# A helical minibinder against metalloproteinase inhibitor 2

The starting design is a 72-residue minibinder that lays its first and third helices against metalloproteinase inhibitor 2 from Oncorhynchus.

Starting design: GVVEILKEIFEELKRIARMMGGRNRREALRRARRLLRRAQRDKRRYGAELTIRQNFIMFIAMAEDMIRELEN

Target: MTRYVSSCFITLFVLFLWRVEDIADACKCSPPHPQKAFCDAEIVIRAKVVGKKAVSNAIKYDIQQIKMFKCPDQVIHAIFTAPSPAACGVTLDLNKEYLFTGKLETGRMYVTLCGYNPPWEDLSAAQKNSLTHRYQSGCDCKIIHCTSLPCPISTTDACLWMDWGTNNSQNLACIKSNGSCAWK

The two are predicted to dock like this:
Amino acid sequence: MTRYVSSCFITLFVLFLWRVEDIADACKCSPPHPQKAFCDAEIVIRAKVVGKKAVSNAIKYDIQQIKMFKCPDQVIHAIFTAPSPAACGVTLDLNKEYLFTGKLETGRMYVTLCGYNPPWEDLSAAQKNSLTHRYQSGCDCKIIHCTSLPCPISTTDACLWMDWGTNNSQNLACIKSNGSCAWK
Amino acid sequence: GVVEILKEIFEELKRIARMMGGRNRREALRRARRLLRRAQRDKRRYGAELTIRQNFIMFIAMAEDMIRELEN
Repeated sequence: MTRYVSSCFITLFVLFLWRVEDIADACKCSPPHPQKAFCDAEIVIRAKVVGKKAVSNAIKYDIQQIKMFKCPDQVIHAIFTAPSPAACGVTLDLNKEYLFTGKLETGRMYVTLCGYNPPWEDLSAAQKNSLTHRYQSGCDCKIIHCTSLPCPISTTDACLWMDWGTNNSQNLACIKSNGSCAWK
Repeated sequence: GVVEILKEIFEELKRIARMMGGRNRREALRRARRLLRRAQRDKRRYGAELTIRQNFIMFIAMAEDMIRELEN
């Protein structure tokens, strides 16, 4: 009799643990190449974080916009993100400058872990130059994240990259030249 | 086969990247230059088909970027 009760509790506890793990793994994207993040974003800005406030279903970070790289014609005073990393929310430090890539939803700029939002100081000179001069013109090119070799590709309108634990490929831009895309 | 060649090039790129983070930048540069020459040769030899060619082009670009960084 007592064995069956203990087995029932163990089964329920195991099922509960699986549900908790699934929730914790809800954010299942990897950070993209910076150019892909730029091209997919509606808004790309450099800004300083100056405040943080929990609001309904989000965290609001107050920002001072320093530069707009891709925008509608407006100044952005805050970014919004999910309340936890498990929900793909970003965690930001006060008084620190970041690059933000995001989308407008109902007048709010939303930022997620699935974009590219590094501290500004972590960007290379090549990446900073590309934000101003190269990424927008490179949006005609597709950037394909390879998970195996050979990486399948059927067009010259794309560049391939692999995640290999360094930032070397993140210093390049995929630019169309003479009818084909290439890393520059 | 060519798949094994692509995997070998990728593993060498990863090794060179780890060396760049350490105190062995001269050796990393030598390896990167050797790897670039190998990748260019192998692209000419095996890269008639678009998929294979573009995979070599990816590695060539990465090796060239490594060399530029190491020469700074």

On helix 1, Val3, Leu6 and Lys7 cover the target's Leu149–Pro150 loop segment, while Phe10, Leu13 and Lys14 gather around target Trp164. Helix 3 runs from target Ser154 and Thr155, across the strand residues Leu160 and Trp161, to Trp164 and Leu172. Its Thr51 and Asn55 form hydrogen bonds to the target's backbone.

All structures and outcomes are computed rather than measured, with each effect drawn from comparing predicted interfaces. Every trial builds on the current lead, initially the starting design.

## Trial 1: p.Phe10Tyr, p.Gln54Glu and p.Met66Gln

Would these replacements strengthen the binder's grip? No, the predicted grip is far weaker. Tyr10 keeps phenylalanine's contacts with target Leu149, Met162 and Trp164, and Glu54 stays against target Ile153, but Gln66 only grazes Trp164, where methionine packed. Added polarity may suit this greasy surface poorly, though no single replacement can be blamed.

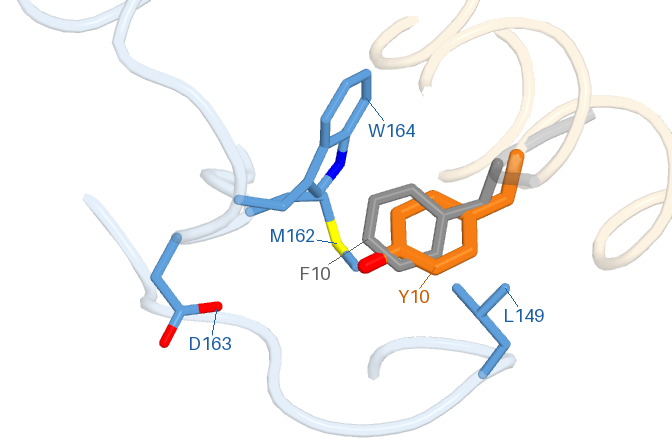
The p.Phe10Tyr replacement, old side chain gray and new orange, is shown with target Leu149, Met162 and Trp164 in blue. Only one of the repeated predictions is pictured each time, with dashes for its possible hydrogen bonds; only those that persist from model to model count as bonds in the text.

## Trial 2: p.Lys14Arg, p.Ala17Val and p.Leu50Ser

If these were the only differences, would binding stay the same? No, it is predicted to fall sharply. In the current lead, Lys14 meets target Trp164, Ala17 meets Thr166, and Leu50 meets Ser154 and Thr155. The variant cannot be placed reliably, so its contacts offer no explanation.

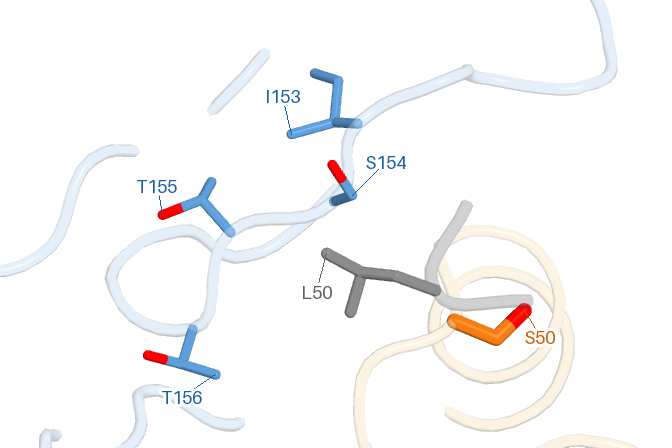
The p.Leu50Ser replacement appears beside target Ile153, Ser154, Thr155 and Thr156.

## Trial 3: p.Met66Asp

Were the binder to carry p.Met66Asp, how would it fare? Worse than the current lead, by prediction. This helix 3 position trades packing against target Trp164 for a hydrogen bond to target Asn168. In this background, the polar bond apparently does not repay the lost nonpolar contact.

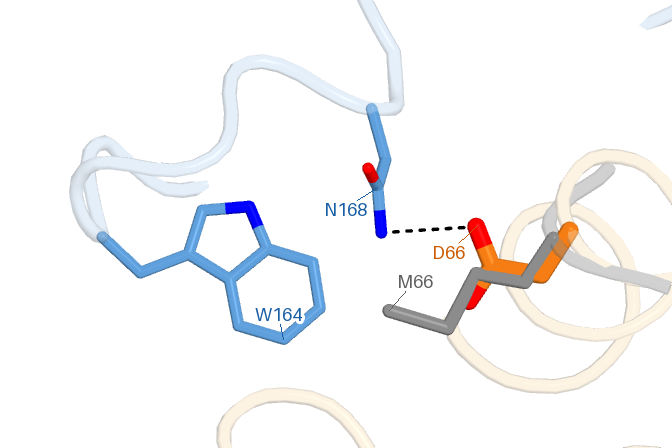
The p.Met66Asp replacement is shown with target Trp164 and Asn168.

## Trial 4: p.Lys14Glu

In short, what should we expect from p.Lys14Glu? It is expected to diminish binding. Lysine lies against target Trp164, whereas glutamate meets Gly165 and hydrogen-bonds to the backbone of Thr166 and Asn167. The binder shifts, separating its Phe10 from target Leu149 and its Leu13 from Trp164. The new bonds seem to be worth less than that packing.

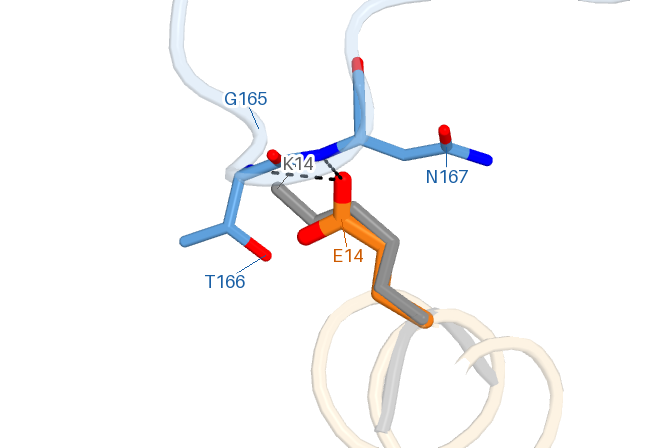
With the old binder laid onto the new pose, p.Lys14Glu appears beside target Gly165, Thr166 and Asn167.

## Trial 5: p.Gln54Glu

Would p.Gln54Glu alone tighten the grip? No, predicted binding is far weaker. Gln54 on helix 3 rests against target Ile153, and glutamate offers a similar shape with a negative charge. No dependable pose emerges, leaving the cause unclear.

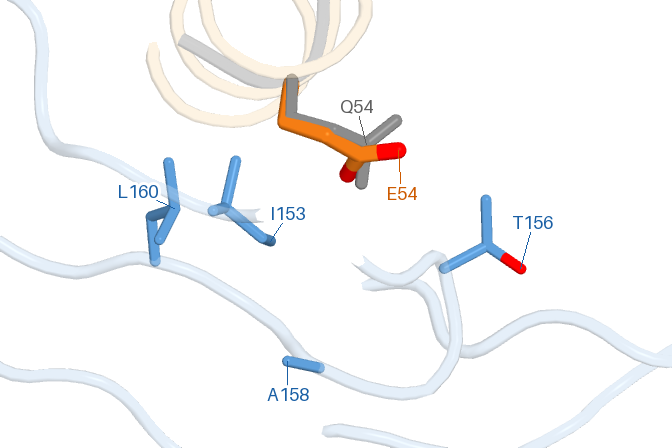
With the variant laid onto the earlier pose, p.Gln54Glu appears near target Ile153 and Leu160.

## Trial 6: p.Leu50Glu, p.Asn55Asp and p.Met62Phe

With only these helix 3 changes, would binding hold steady? No, it is predicted to drop steeply. The current lead has Leu50 on target Ser154 and Thr155, Asn55 bonded to the Cys151 backbone, and Met62 on Trp164. Aspartate lacks asparagine's side-chain hydrogen-bond donor, which might matter, but the variant's placement is too uncertain to tell.

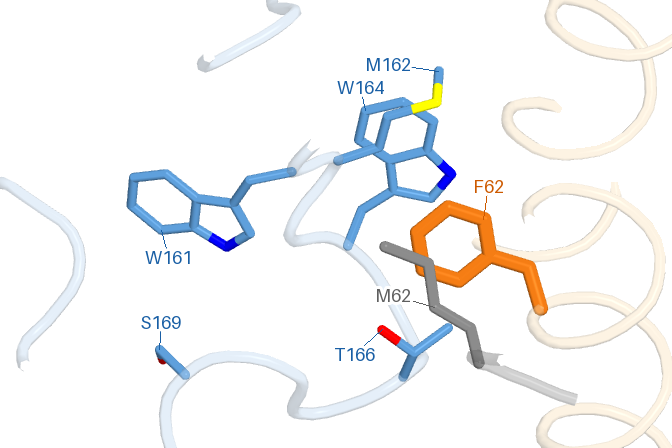
The p.Met62Phe replacement is shown near target Met162, Trp164 and Ser169.

## Trial 7: p.Asp42Gly, p.Gln54Glu and p.Met66Asp

How would a binder carrying all three fare? It is predicted to bind better, and it becomes the current lead. Position 42 on helix 2 has no lasting target contact before or after. Glu54 stays on target Ile153, Asp66 exchanges target Trp164 for a hydrogen bond to Asn168, and binder Leu13 also leaves Trp164.

Two of these replacements were unfavorable alone, and the contacts do not explain the reversal. Since Gly42 has not been tested alone, the gain belongs to the combination.

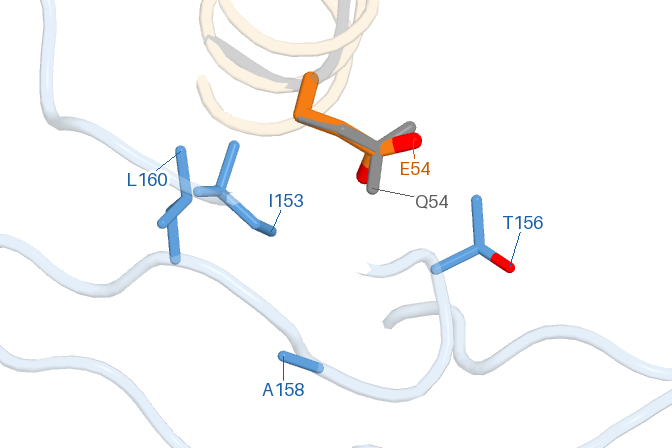
The p.Gln54Glu replacement appears with target Ile153, Thr156, Ala158 and Leu160.

## Trial 8: p.Leu6Ile, p.Leu50Phe and p.Ile52Glu

Briefly, what effect should this set have? It is expected to diminish binding greatly. Ile6 keeps target Pro150 and adds Leu149, while Phe50 extends leucine's coverage to target Ile153 and Thr156. Glu52, however, loses isoleucine's hold on target Pro150. Uncovering that nonpolar ring may outweigh the additions, though the effects cannot be separated.

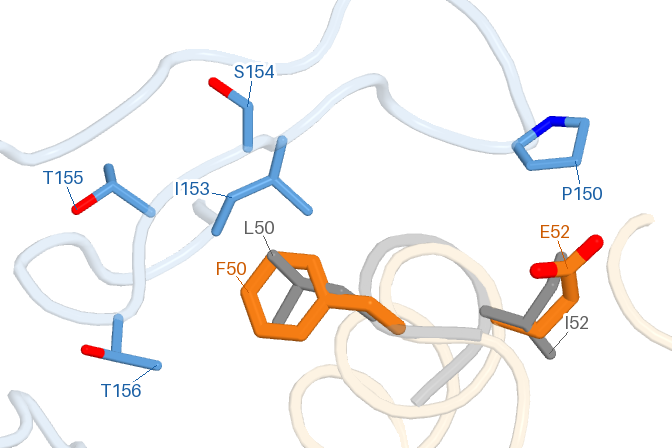
The p.Leu50Phe and p.Ile52Glu replacements are shown with target Pro150 and Ile153 through Thr156.

## Trial 9: p.Leu50Lys

Were the binder to carry p.Leu50Lys, would it grip harder? No, the modelled grip is much weaker. Leucine sits against the target loop at Ser154 and Thr155, and the lysine variant finds no trustworthy pose. A compact nonpolar side chain may fit there better than a flexible, charged one.

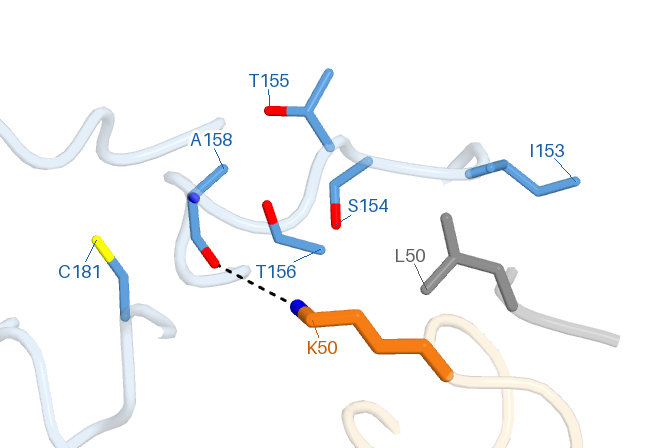
The p.Leu50Lys replacement appears near target Ile153, Ser154, Thr155 and Thr156.

## Trial 10: p.Leu6Phe and p.Lys14Ile

If only this helix 1 pair changed, would binding be unaffected? No, a large decrease is predicted. Leu6 ordinarily touches target Pro150, and Lys14 touches target Trp164. A bulky ring and a branched chain could disturb either fit, but without a reliable pose that remains conjecture.

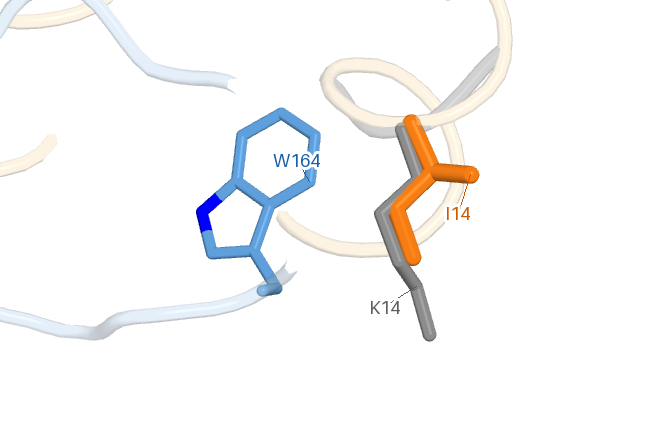
With the variant laid onto the earlier pose, p.Lys14Ile appears beside target Trp164.

## Trial 11: p.Glu54Met

How would p.Glu54Met compare with the current lead? Far worse, according to the prediction. Methionine keeps target Ile153 and reaches Thr155 and Thr156, but the binder moves. Its Thr51 loses the hydrogen bond to the Ile153 backbone, Val3 leaves target Pro150, and Leu50 leaves target Ser154. Extra local packing seems to come at the expense of the overall fit.

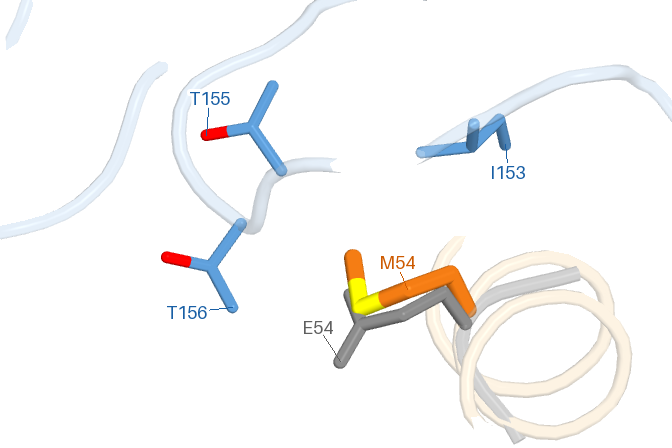
With the old binder laid onto the new pose, p.Glu54Met appears with target Ile153, Thr155 and Thr156.

## Trial 12: p.Lys14Ile

What is the short answer for p.Lys14Ile alone? Binding is expected to diminish greatly. Isoleucine contacts target Trp183 instead of Trp164. Glutamate here also gave up Trp164, which suggests that lysine's long, unbranched chain is valuable for lying along that aromatic ring.

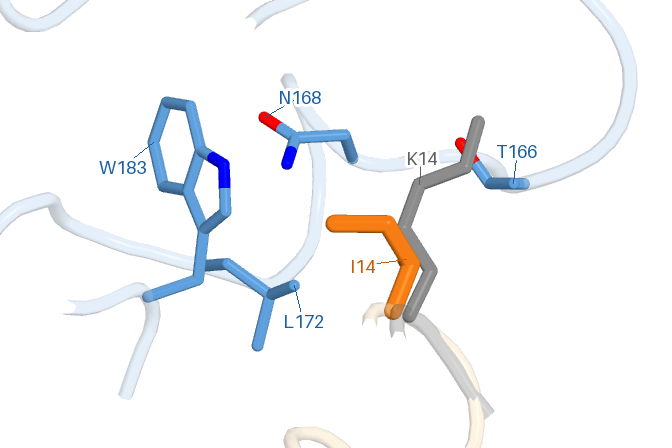
With the old binder laid onto the new pose, p.Lys14Ile appears near target Leu172 and Trp183.

## Trial 13: p.Lys7Glu and p.Asp65Phe

Would this pair strengthen the grip? Yes, predicted binding improves, and both replacements enter the current lead. Glu7 rests on target Leu149 as lysine did. On helix 3, Phe65 keeps aspartate's contacts with target Asn168 and Leu172 and adds Asn171. An aromatic ring plausibly suits that leucine better than a carboxylate does, although either replacement could supply the gain.

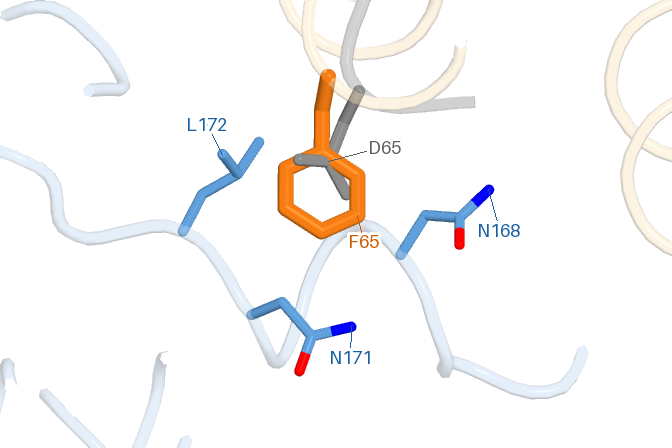
The p.Asp65Phe replacement is shown with target Asn168, Asn171 and Leu172.

## Trial 14: p.Met62Gln

If p.Met62Gln were the only difference, would binding remain the same? No, it is predicted to increase, and this variant becomes the current lead. Methionine touches target Trp164 and Ser169. Glutamine keeps Trp164 and hydrogen-bonds to both the backbone and side chain of target Asn168. Binder Ala17 also reaches Asn168, while Phe65 leaves it and gains target Ala126. Glutamine probably helps because it is long enough to preserve packing while its amide finds polar partners.

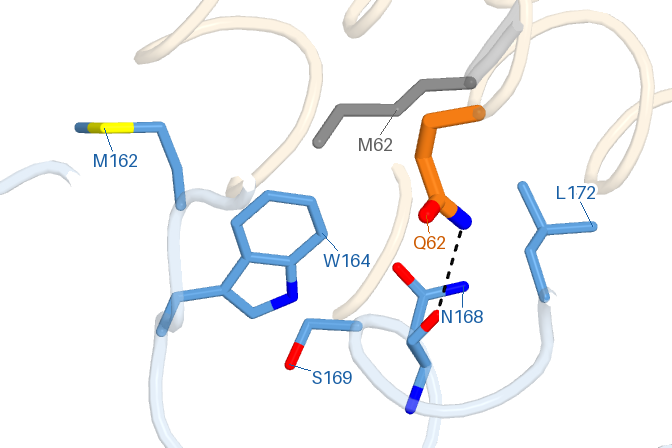
The p.Met62Gln replacement appears among target Trp164, Asn168 and Ser169.

## Trial 15: p.Glu7Tyr and p.Ala61Leu

Were the binder to carry these larger side chains, how would it fare? Worse than the current lead, by prediction. Tyr7 keeps target Leu149 and adds a hydrogen bond to its backbone, while Leu61 meets target Trp183 as alanine did. Elsewhere, binder Gln62 swaps its bonds to target Asn168 for a bond to Asn167, and Ala17 loses Asn168. That rearrangement may be the cost, whichever replacement causes it.

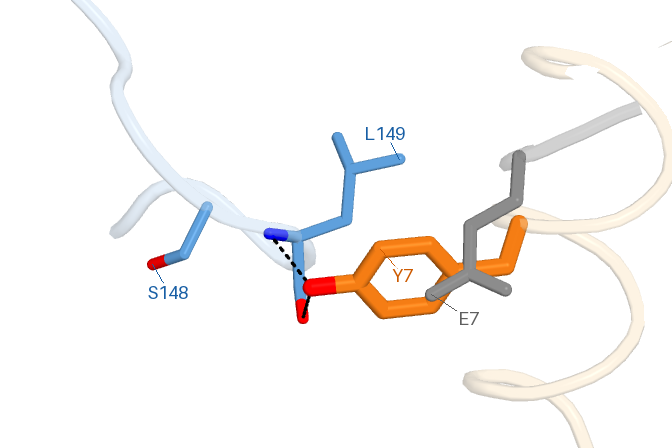
The p.Glu7Tyr replacement is shown beside target Ser148 and Leu149.

## Trial 16: p.Glu7Asp

What should p.Glu7Asp do? It is expected to diminish binding. Aspartate keeps the charge but is one carbon shorter and scarcely reaches target Leu149. Binder Gln62 also loses its bond to the target Asn168 side chain, Ala17 leaves Asn168, and Phe65 leaves target Ala126. Charge alone therefore seems insufficient at position 7.

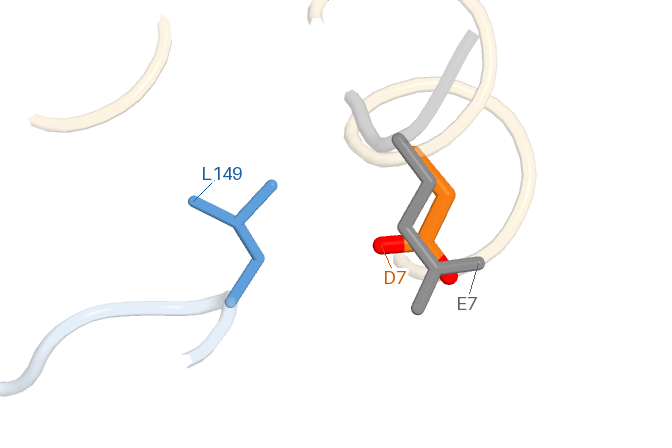
The p.Glu7Asp replacement appears beside target Leu149.

## Trial 17: p.Glu7Ile, p.Phe10Tyr and p.Ile52Asn

Would these three give a firmer hold? No, the computed hold is far weaker. Glu7 and Phe10 normally share target Leu149, Phe10 also meets Met162 and Trp164, and Ile52 covers Pro150. The variant has no credible placement. Tyr10 and a polar residue at 52 each appeared in earlier unfavorable sets, but neither has been isolated.

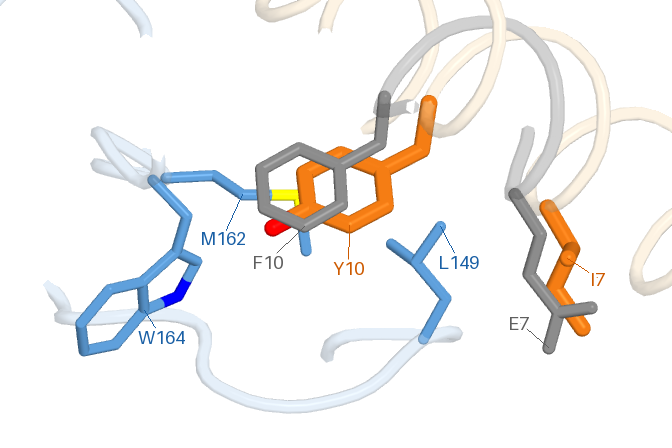
The p.Phe10Tyr and p.Glu7Ile replacements are shown with target Leu149, Met162 and Trp164.

## What this target wants from a binder

The best design overall comes from trial 14 and is predicted to bind far better than the start. It carries p.Lys7Glu, p.Asp42Gly, p.Gln54Glu, p.Met62Gln, p.Asp65Phe and p.Met66Asp.

Final design: GVVEILEEIFEELKRIARMMGGRNRREALRRARRLLRRAQRGKRRYGAELTIRENFIMFIAQAEFDIRELEN

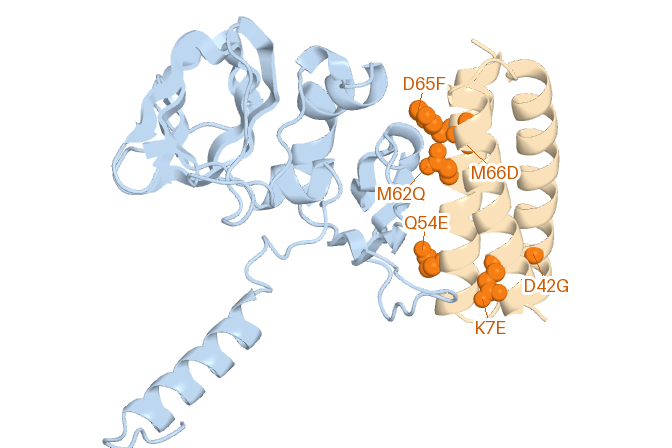
The final complex shows the target in pale blue and the binder in pale orange, with side chains that differ from the start as orange spheres.

The predictions favor nonpolar cover for target Leu149 and Pro150, supplied by binder Val3, Leu6, Phe10, Ile52 and Phe59. Binder Met58 spans target Leu160 through Met162, while Thr51 and Asn55 bond to the backbone of target Ile153 and Cys151. Single replacements support leucine at 50, a long lysine at 14 against target Trp164, glutamate over aspartate at 7, and glutamine at 62 to bridge target Trp164 and Asn168. Aromatic Phe65 and acidic Glu54 and Asp66 are favored only as parts of combinations.

The predictions argue against putting charge at 50, shortening the side chain at 7, or gaining local contacts while dislodging established ones. They favor polar groups that find a partner while preserving the packing around them, always judged in the context of the whole design.